Researcher: The target is a JmjC domain-containing protein from an unclassified Micromonospora, possibly just one domain of it.

Target sequence: MSLDMIIGHEAAAAVLGKWPERPYTLKLPHDSPVGRVVNAQAIRGFLDSGCAPSDYVNVFHRGEGLHPARFTADDRVAPASVQLLLDQGCTIQLRELNRWFPPLSAICASIQAETGCPGYVTAFITPPNRQGLDYHWDQYLGIVVQLQGTKTWELFEPKVDAPYRDHSMSTNLWQDDWVKQWQREGPDQTVELTPGDILMLPRGWVHNPHSRKSAEASVHLTFVLKERVPLWVAER

Starting binder: MSQRQLRKLRKLYEENGGFTVENLEKFARENGYASLEELASFAEWVYRKIEKFGPENLGSDAPVILYAVIKVYRESRR

Folding the sequences together gives this model.
């Protein structure tokens, strides 16, 4: 019970043998428990319950995070406010969903035991025909599992080689004209995910996700694997 | 608060040798905040999240910048 629960035995063995440096896609394995234990309806139900603590919820409008007063009350998510923001085209992020879904918690614990990488699961809900989060990269390996709708990922090669979690240079290295360059030149890869598709998204790869080809709300999980990166030790 | 806004705040801090009520009020107006109070409350929210989850994509100096915003606001209330 480990990484193979998400990506299958063969792909899991390949990742453990050589950690991914470039993005690629897979299909959710036939016997994977992820699709059986968490679906879009369950994630939406948790959001609608109002039980999610405010610290674990973010809302984005056209890539900009919103002030929590817009979507929280009494240190909890405010479901009616979230629905209004979804109607306006905002993306909802539920950070560390595994805290409230025991099967996800078990999967994350098994992956940590196998890989040494602590991690968590984040859910994203984007209404149909909308921009998701703006151009960014992450400082971890992301395993994107599409649960509902279609999400299109425009992918660009890293501008910062293997950025670390607390590497302040990633903020200082950002150049405002990169977005114009990416828009002019187009992505290095475009990946369209439909339910059951997986995207392996390595550290440092810039992505620009959107739901412009989706007839319904896009719902996906991202399993975050926080790599123990030897380079940060060597760079001291 | 976005990485873009944090970069703007960092630049403002560096160019002026710190924050003042005046330069933060101008920043707030230019970036869609109703007031310095709203900007400071958002900064405090993000600061708490960094304490819980780490700085992530915001950079390791984000708590210093955010705390500086909070401090100027709190001192302005005295």
């Amino acid at each position: 019970m480990s990484l193979d629960m998400i990506i299958g035995h063969e792909a899991a063995a390949a990742v453990l043998g050589k950690w991914p440096e470039r993005p690629y896609t897979l299909k959710l394995p036939h016997d994977s428990p992820v699709g059986r234990v968490v679906n879009a309806q369950a994630i939406r139900g948790f959001l609608d319950s109002g039980c999610a603590p405010s610290d674990y919820v973010n809302v984005f409008h056209r890539g900009e995070g919103l002030h929590p007063a817009r979507f929280t009350a009494d240190d909890r998510v405010a479901p009616a406010s979230v629905q209004l923001l979804l109607d306006q085209g905002c993306t909802i992020q539920l950070r560390e969903l595994n805290r409230w879904f025991p099967p996800l918690s078990a999967i994350c614990a098994s992956i940590q035991a196998e890989t040494g990488c602590p991690g968590y699961v984040t859910a994203f809900i984007t209404p149909p025909n909308r921009q998701g989060l703006d151009y960014h990269w992450d400082q971890y390996l992301g395993i994107v599992v599409q649960l509902q709708g279609t999400k299109t990922w425009e992918l660009f090669e890293p501008k910062v080689d293997a950025p670390y979690r607390d590497h302040s240079m990633s903020t200082n290295l950002w150049q405002d004209d990169w977005v114009k360059q990416w828009q002019r030149e187009g992505p290095d890869q475009t990946v369209e995910l439909t339910p059951g598709d997986i995207l392996m998204l390595p550290r440092g790869w810039v992505h620009n996700p959107h739901s412009r080809k989706s007839a319904e709300a896009s719902v996906h999980l991202t399993f975050v694997l926080k790599e123990r990166v030897p380079l940060w030790v060597a760079e001291r | 608060m976005s990485q873009r806004q944090l970069r703007k705040l960092r630049k403002l801090y560096e160019e002026n040798g710190g924050f003042t009520v005046e330069n933060l009020e101008k920043f707030a107006r230019e970036n869609g905040y109703a007031s310095l109070e709203e900007l400071a409350s958002f900064a405090e929210w993000v600061y708490r999240k960094i304490e819980k989850f780490g700085p992530e994509n915001l950079g390791s100096d984000a708590p210093v910048i955010l705390y500086a915003v909070i401090k100027v606001y709190r001192e302005s209330r005295r």

Modeller: Every structure and binding outcome here is a computed prediction, with nothing measured in an assay.

Researcher: Take the starting binder as the template, our best design so far. Does the K52Y mutant retain less affinity for the target?

Modeller: Yes, it is predicted to retain less. In the binder's third helix, K52 packs against target D55 and Y56 and forms a salt bridge with D55. Tyrosine hydrogen-bonds to Y56 instead, which probably doesn't repay the lost charge pairing.

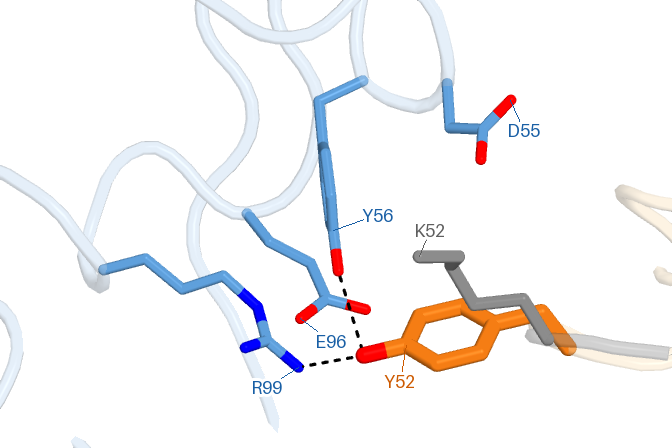
K52Y beside target D55 and Y56, with the old side chain gray, the new one orange and target residues blue. Throughout, dashed lines are the polar contacts of just the one model drawn; the description keeps to bonds found in a majority of the models.

Researcher: What is your verdict on Q3F: a help, a hindrance, or neither?

Modeller: A help to predicted binding. Q3, in the first helix, has no lasting contact, whereas phenylalanine packs against target M169, S170 and W174. Methionine and tryptophan offer greasy surfaces that suit an aromatic ring, which likely explains the gain. Binder R4 and R7 also pick up hydrogen bonds to the target backbone, though R4 loses its salt bridge to target E64. Q3F joins the template.

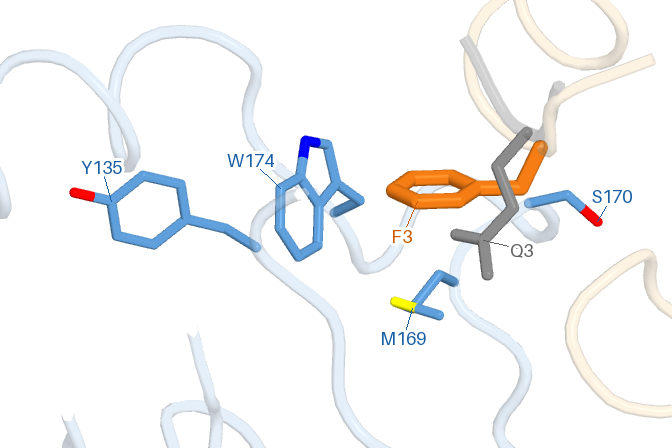
Q3F with target Y135, M169, S170 and W174.

Researcher: Does W45Y leave binding intact?

Modeller: No, it impairs predicted binding. In the template, W45 in the third helix lies against target P68 and F71. Tyrosine keeps only P68, so the larger tryptophan seems to cover this nonpolar patch better.

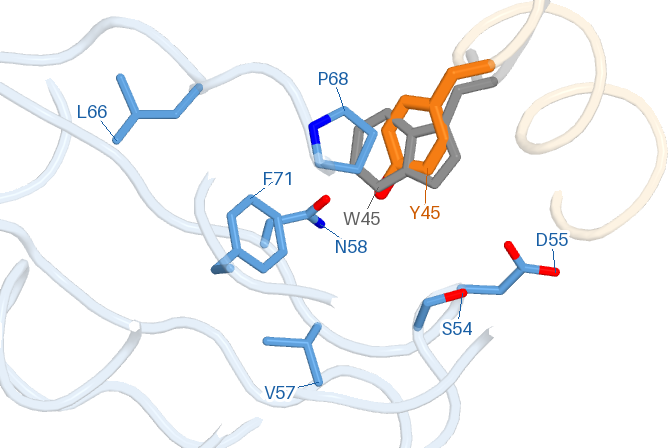
W45Y with target residues including P68 and F71.

Researcher: Would F3A hurt how this binder sticks to the target?

Modeller: Yes, it's predicted to hurt. Alanine only grazes target M169 and S170 and loses W174. The backbone hydrogen bonds that binder R4 and R7 gained with Q3F go too. This suggests the ring itself matters, and merely removing glutamine isn't enough.

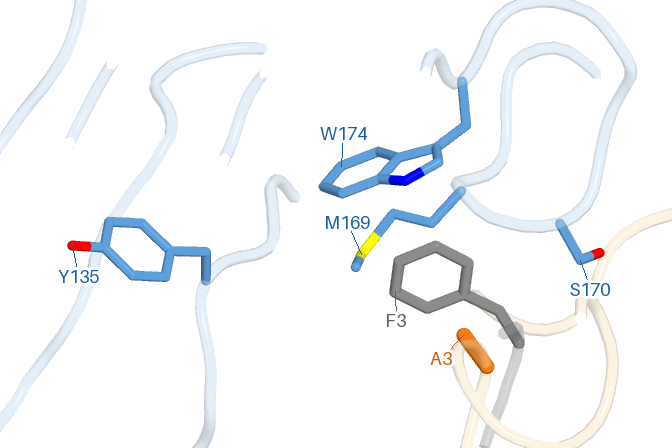
F3A with target M169, S170 and W174.

Researcher: Does E56R help or hurt?

Modeller: It hurts predicted binding badly. Binder E56, in the loop after the third helix, forms a salt bridge with target R95 and a hydrogen bond with target Y120. Arginine loses both. It packs against R95, but that brings positive charges together, so attraction probably becomes repulsion.

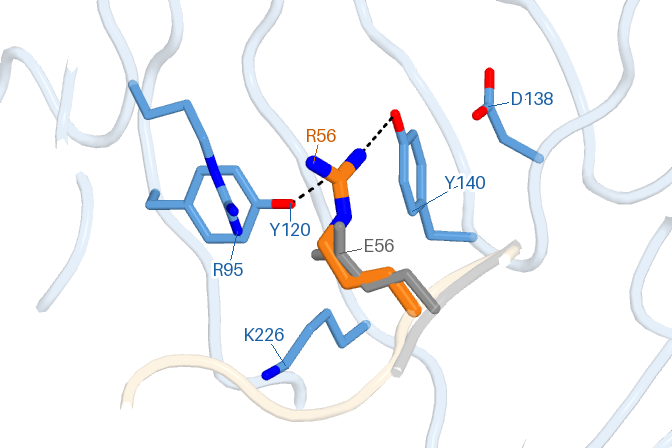
E56R with target residues including R95 and Y120.

Researcher: With F3 in place, does the K52Y mutant retain less affinity than the template?

Modeller: Yes, less is predicted here too. Tyrosine packs against target Y56 but gives up the salt bridge to target D55. That loss is common to both backgrounds, which points to the lysine's charge.

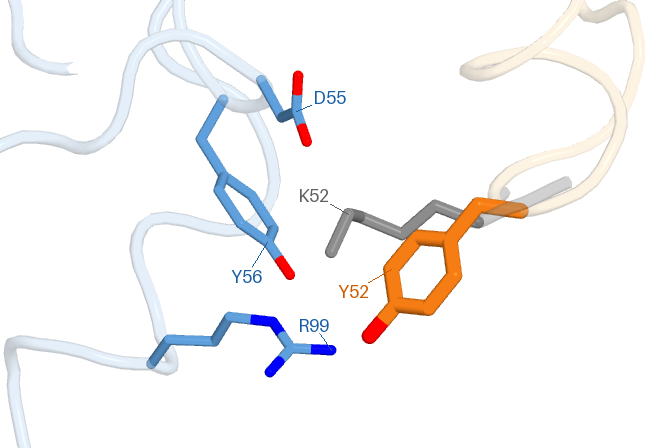
K52Y with target D55, Y56 and R99.

Researcher: And your verdict on E56K?

Modeller: A hindrance in the prediction, though milder than arginine. Lysine also trades the salt bridge for a like charge beside target R95. It does keep a hydrogen bond to target Y120, which may soften the penalty.

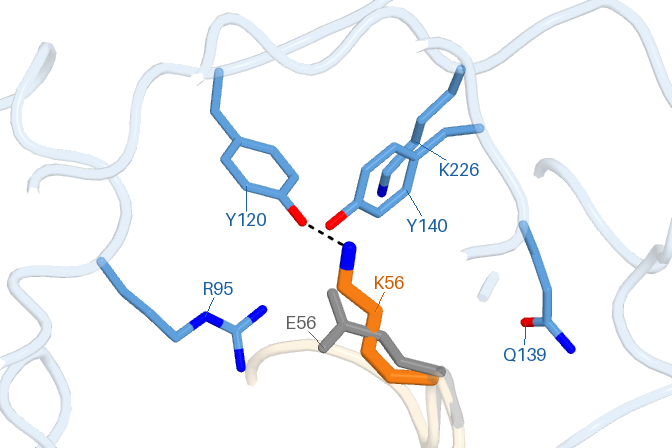
E56K with target residues including R95 and Y120.

Researcher: Does R10Q leave binding intact?

Modeller: Yes, predicted binding is essentially untouched. R10, in the first helix, only brushes target S170 and T171. Glutamine packs against T171 and hydrogen-bonds to it, but other contacts come and go, including the loss of binder R4's bond to the target Y135 backbone. The changes may cancel out, and the template keeps R10.

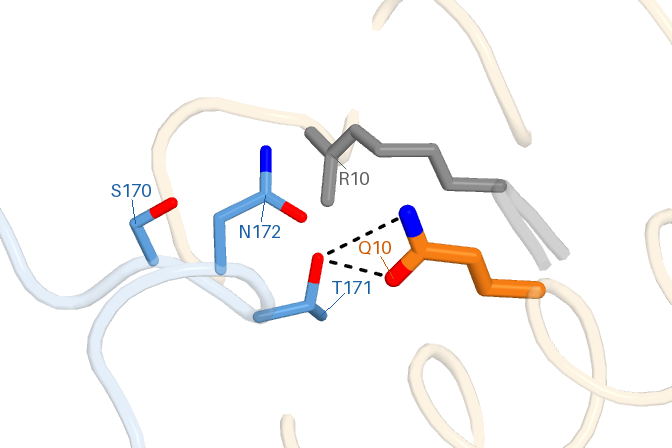
R10Q with target S170, T171 and N172.

Researcher: Would K49I hurt the binder's hold on the target?

Modeller: No, it should help a great deal, actually. K49, in the third helix, packs against target D55 and hydrogen-bonds to target N58 and the backbone of D55 and V57. Isoleucine keeps only the packing. The binder also shifts: its M1 gains a backbone hydrogen bond with target G65, and its F3 reaches target T171.

The local contacts don't explain so large a gain. Perhaps a compact nonpolar side chain allows better seating and avoids the cost of stripping water from a charge. K49I joins Q3F in the template.

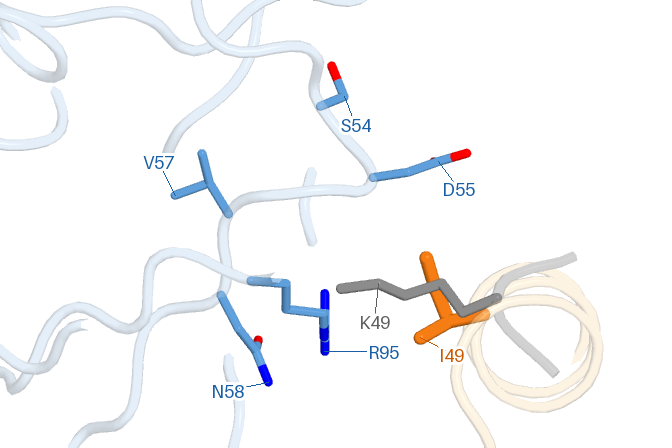
K49I with target residues including D55, V57 and N58.

Researcher: Does F42M help or hurt?

Modeller: It hurts predicted binding severely. F42, in the third helix, rests against target L66, H67 and P68, while methionine finds no lasting contact. The binder moves, and its F3 loses target S170, T171 and W174. The rigid ring probably anchors the binder in a way that a flexible chain can't.

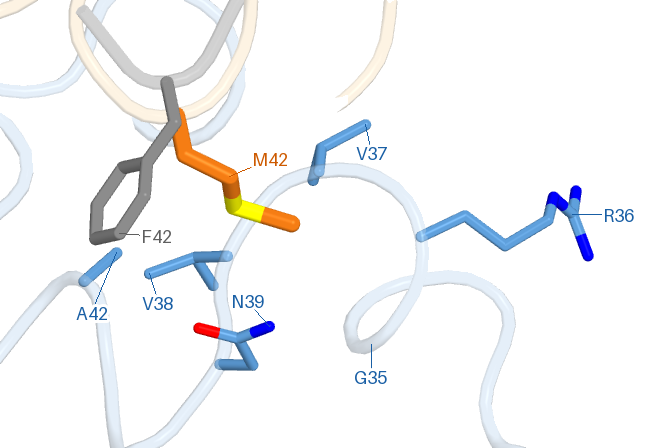
F42M with the old binder laid onto the new pose, showing target G35 through N39 and A42.

Researcher: Does the I65F mutant retain less affinity than the template?

Modeller: Yes, far less, by prediction. Binder I65, in the fourth helix, packs against target T171, and phenylalanine doesn't hold that contact. Binder E56 also loses a hydrogen bond to target Q93. These modest changes don't readily explain the size of the drop.

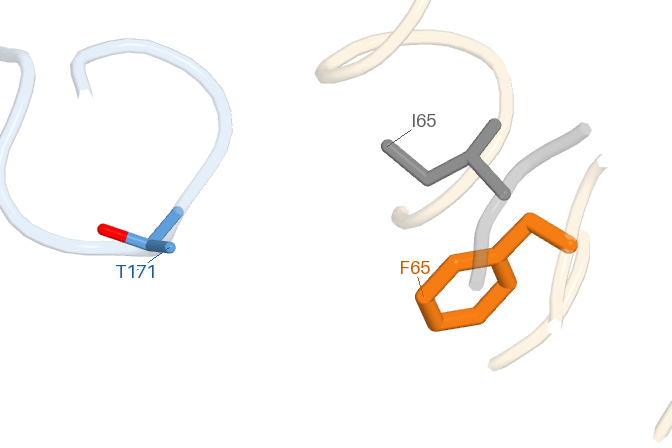
I65F with target T171.

Researcher: Is K52H a help, a hindrance, or neither?

Modeller: A predicted hindrance. Histidine hydrogen-bonds to target Y56, but it is shorter than lysine and mostly uncharged at neutral pH, and the salt bridge to target D55 disappears. As with tyrosine, contact with Y56 seems a poor substitute.

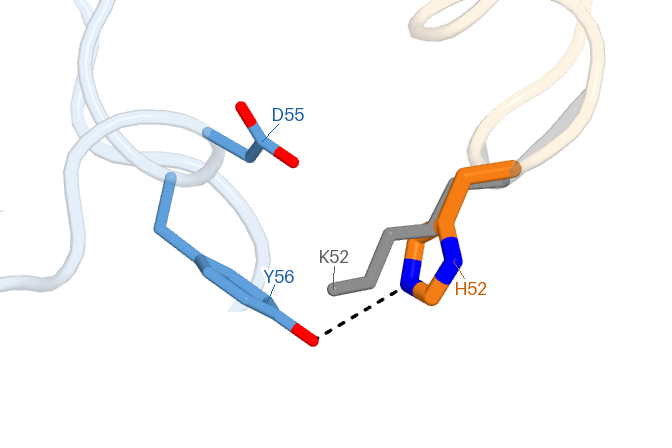
K52H with target D55 and Y56.

Researcher: Does K11H leave binding intact?

Modeller: Yes, the prediction is about the same. K11, in the first helix, forms a salt bridge with target D176, and histidine makes no regular contact. That bridge may be dispensable because binder R7 also pairs with D176. The template stays as it is.

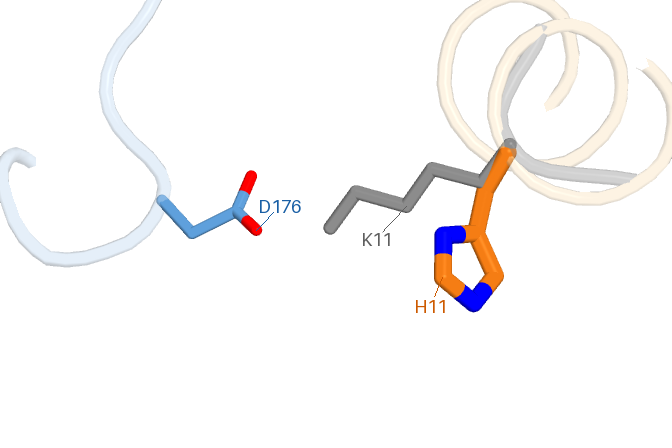
K11H with target D176.

Researcher: Would S60T hurt binding?

Modeller: Yes, it's predicted to hurt a lot. Binder S60, in the loop before the fourth helix, hydrogen-bonds to the backbone of target M169 through both its own backbone and its side chain. Threonine keeps the backbone bond and packs against target S168, but loses the side-chain bond. Its extra methyl group may keep the hydroxyl from lining up.

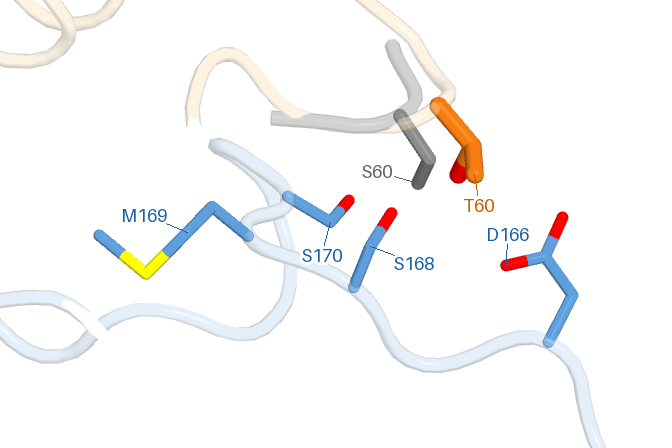
S60T with target D166, S168, M169 and S170.

Researcher: Does R7Y help or hurt?

Modeller: Neither, in the prediction. R7, in the first helix, packs against target T171 and W174 and forms a salt bridge with target D176. Tyrosine preserves the packing and hydrogen-bonds to D176, so it appears to do much the same job without a charge. The template keeps R7.

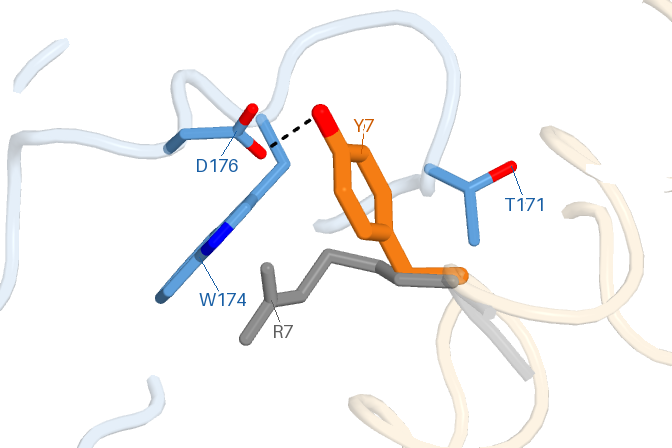
R7Y with target T171, W174 and D176.

Researcher: Does the D61Y mutant retain less affinity than the template?

Modeller: Yes, it is predicted to retain much less. The binder's loop residue D61 packs against target S170 and T171, and hydrogen-bonds to the T171 side chain and the backbone of T171 and N172. Tyrosine only skims T171. A short carboxylate is well suited to accepting bonds from backbone amides, and a bulky ring probably can't take its place.

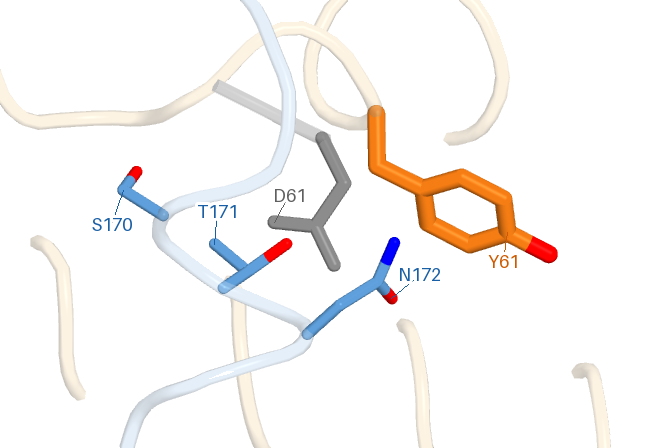
D61Y with target S170, T171 and N172.

Researcher: What is your verdict on I65Y?

Modeller: Neither help nor hindrance, as modelled, and the template is unchanged. Tyrosine makes only glancing contact with target T171, where isoleucine packs against it. So neither ring size nor weaker T171 packing alone accounts for phenylalanine's poor result. The contacts leave that difference unexplained.

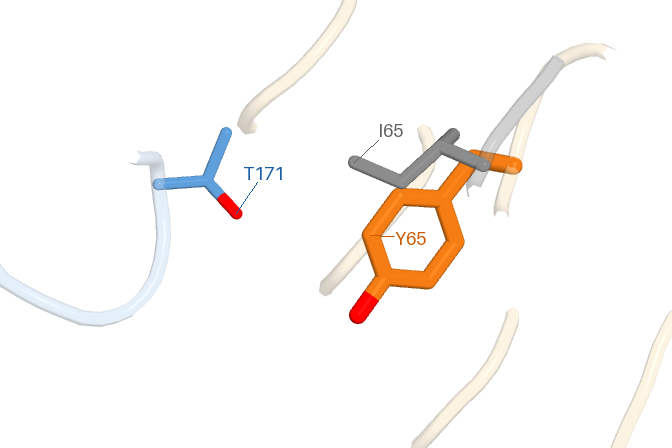
I65Y with target T171.

Researcher: Which design comes out best overall?

Modeller: The one carrying Q3F and K49I. It is predicted to bind far better than the starting binder, with a confidently modelled interface.

Final binder: MSFRQLRKLRKLYEENGGFTVENLEKFARENGYASLEELASFAEWVYRIIEKFGPENLGSDAPVILYAVIKVYRESRR

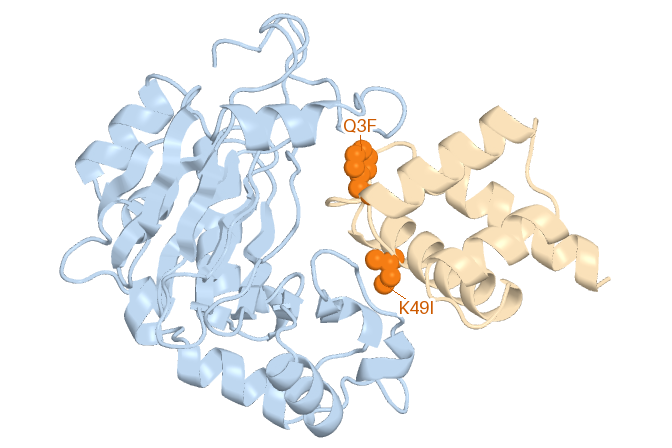
The final complex, with the target pale blue, the binder pale orange and the side chains that differ from the start as orange spheres.

Researcher: What does this target want from a binder?

Modeller: The predictions favor aromatic packing at binder F3 against target M169 and W174, at F42 against target L66 to P68, and at W45 by target P68. At binder position 49, they strongly prefer isoleucine to lysine.

They also favor matched charges, with binder K52 facing target D55 and binder E56 facing target R95. The target loop from M169 to N172 appears to want small hydrogen-bonding partners, supplied by binder S60 and D61.

Binder positions 7, 10 and 11 tolerate the swaps tried, and position 65 accepts isoleucine or tyrosine but not phenylalanine. Otherwise, the predictions argue against replacing the aromatic anchors with smaller or more flexible side chains, removing the charge at 52, putting a positive charge at 56, or adding bulk at 60 or 61.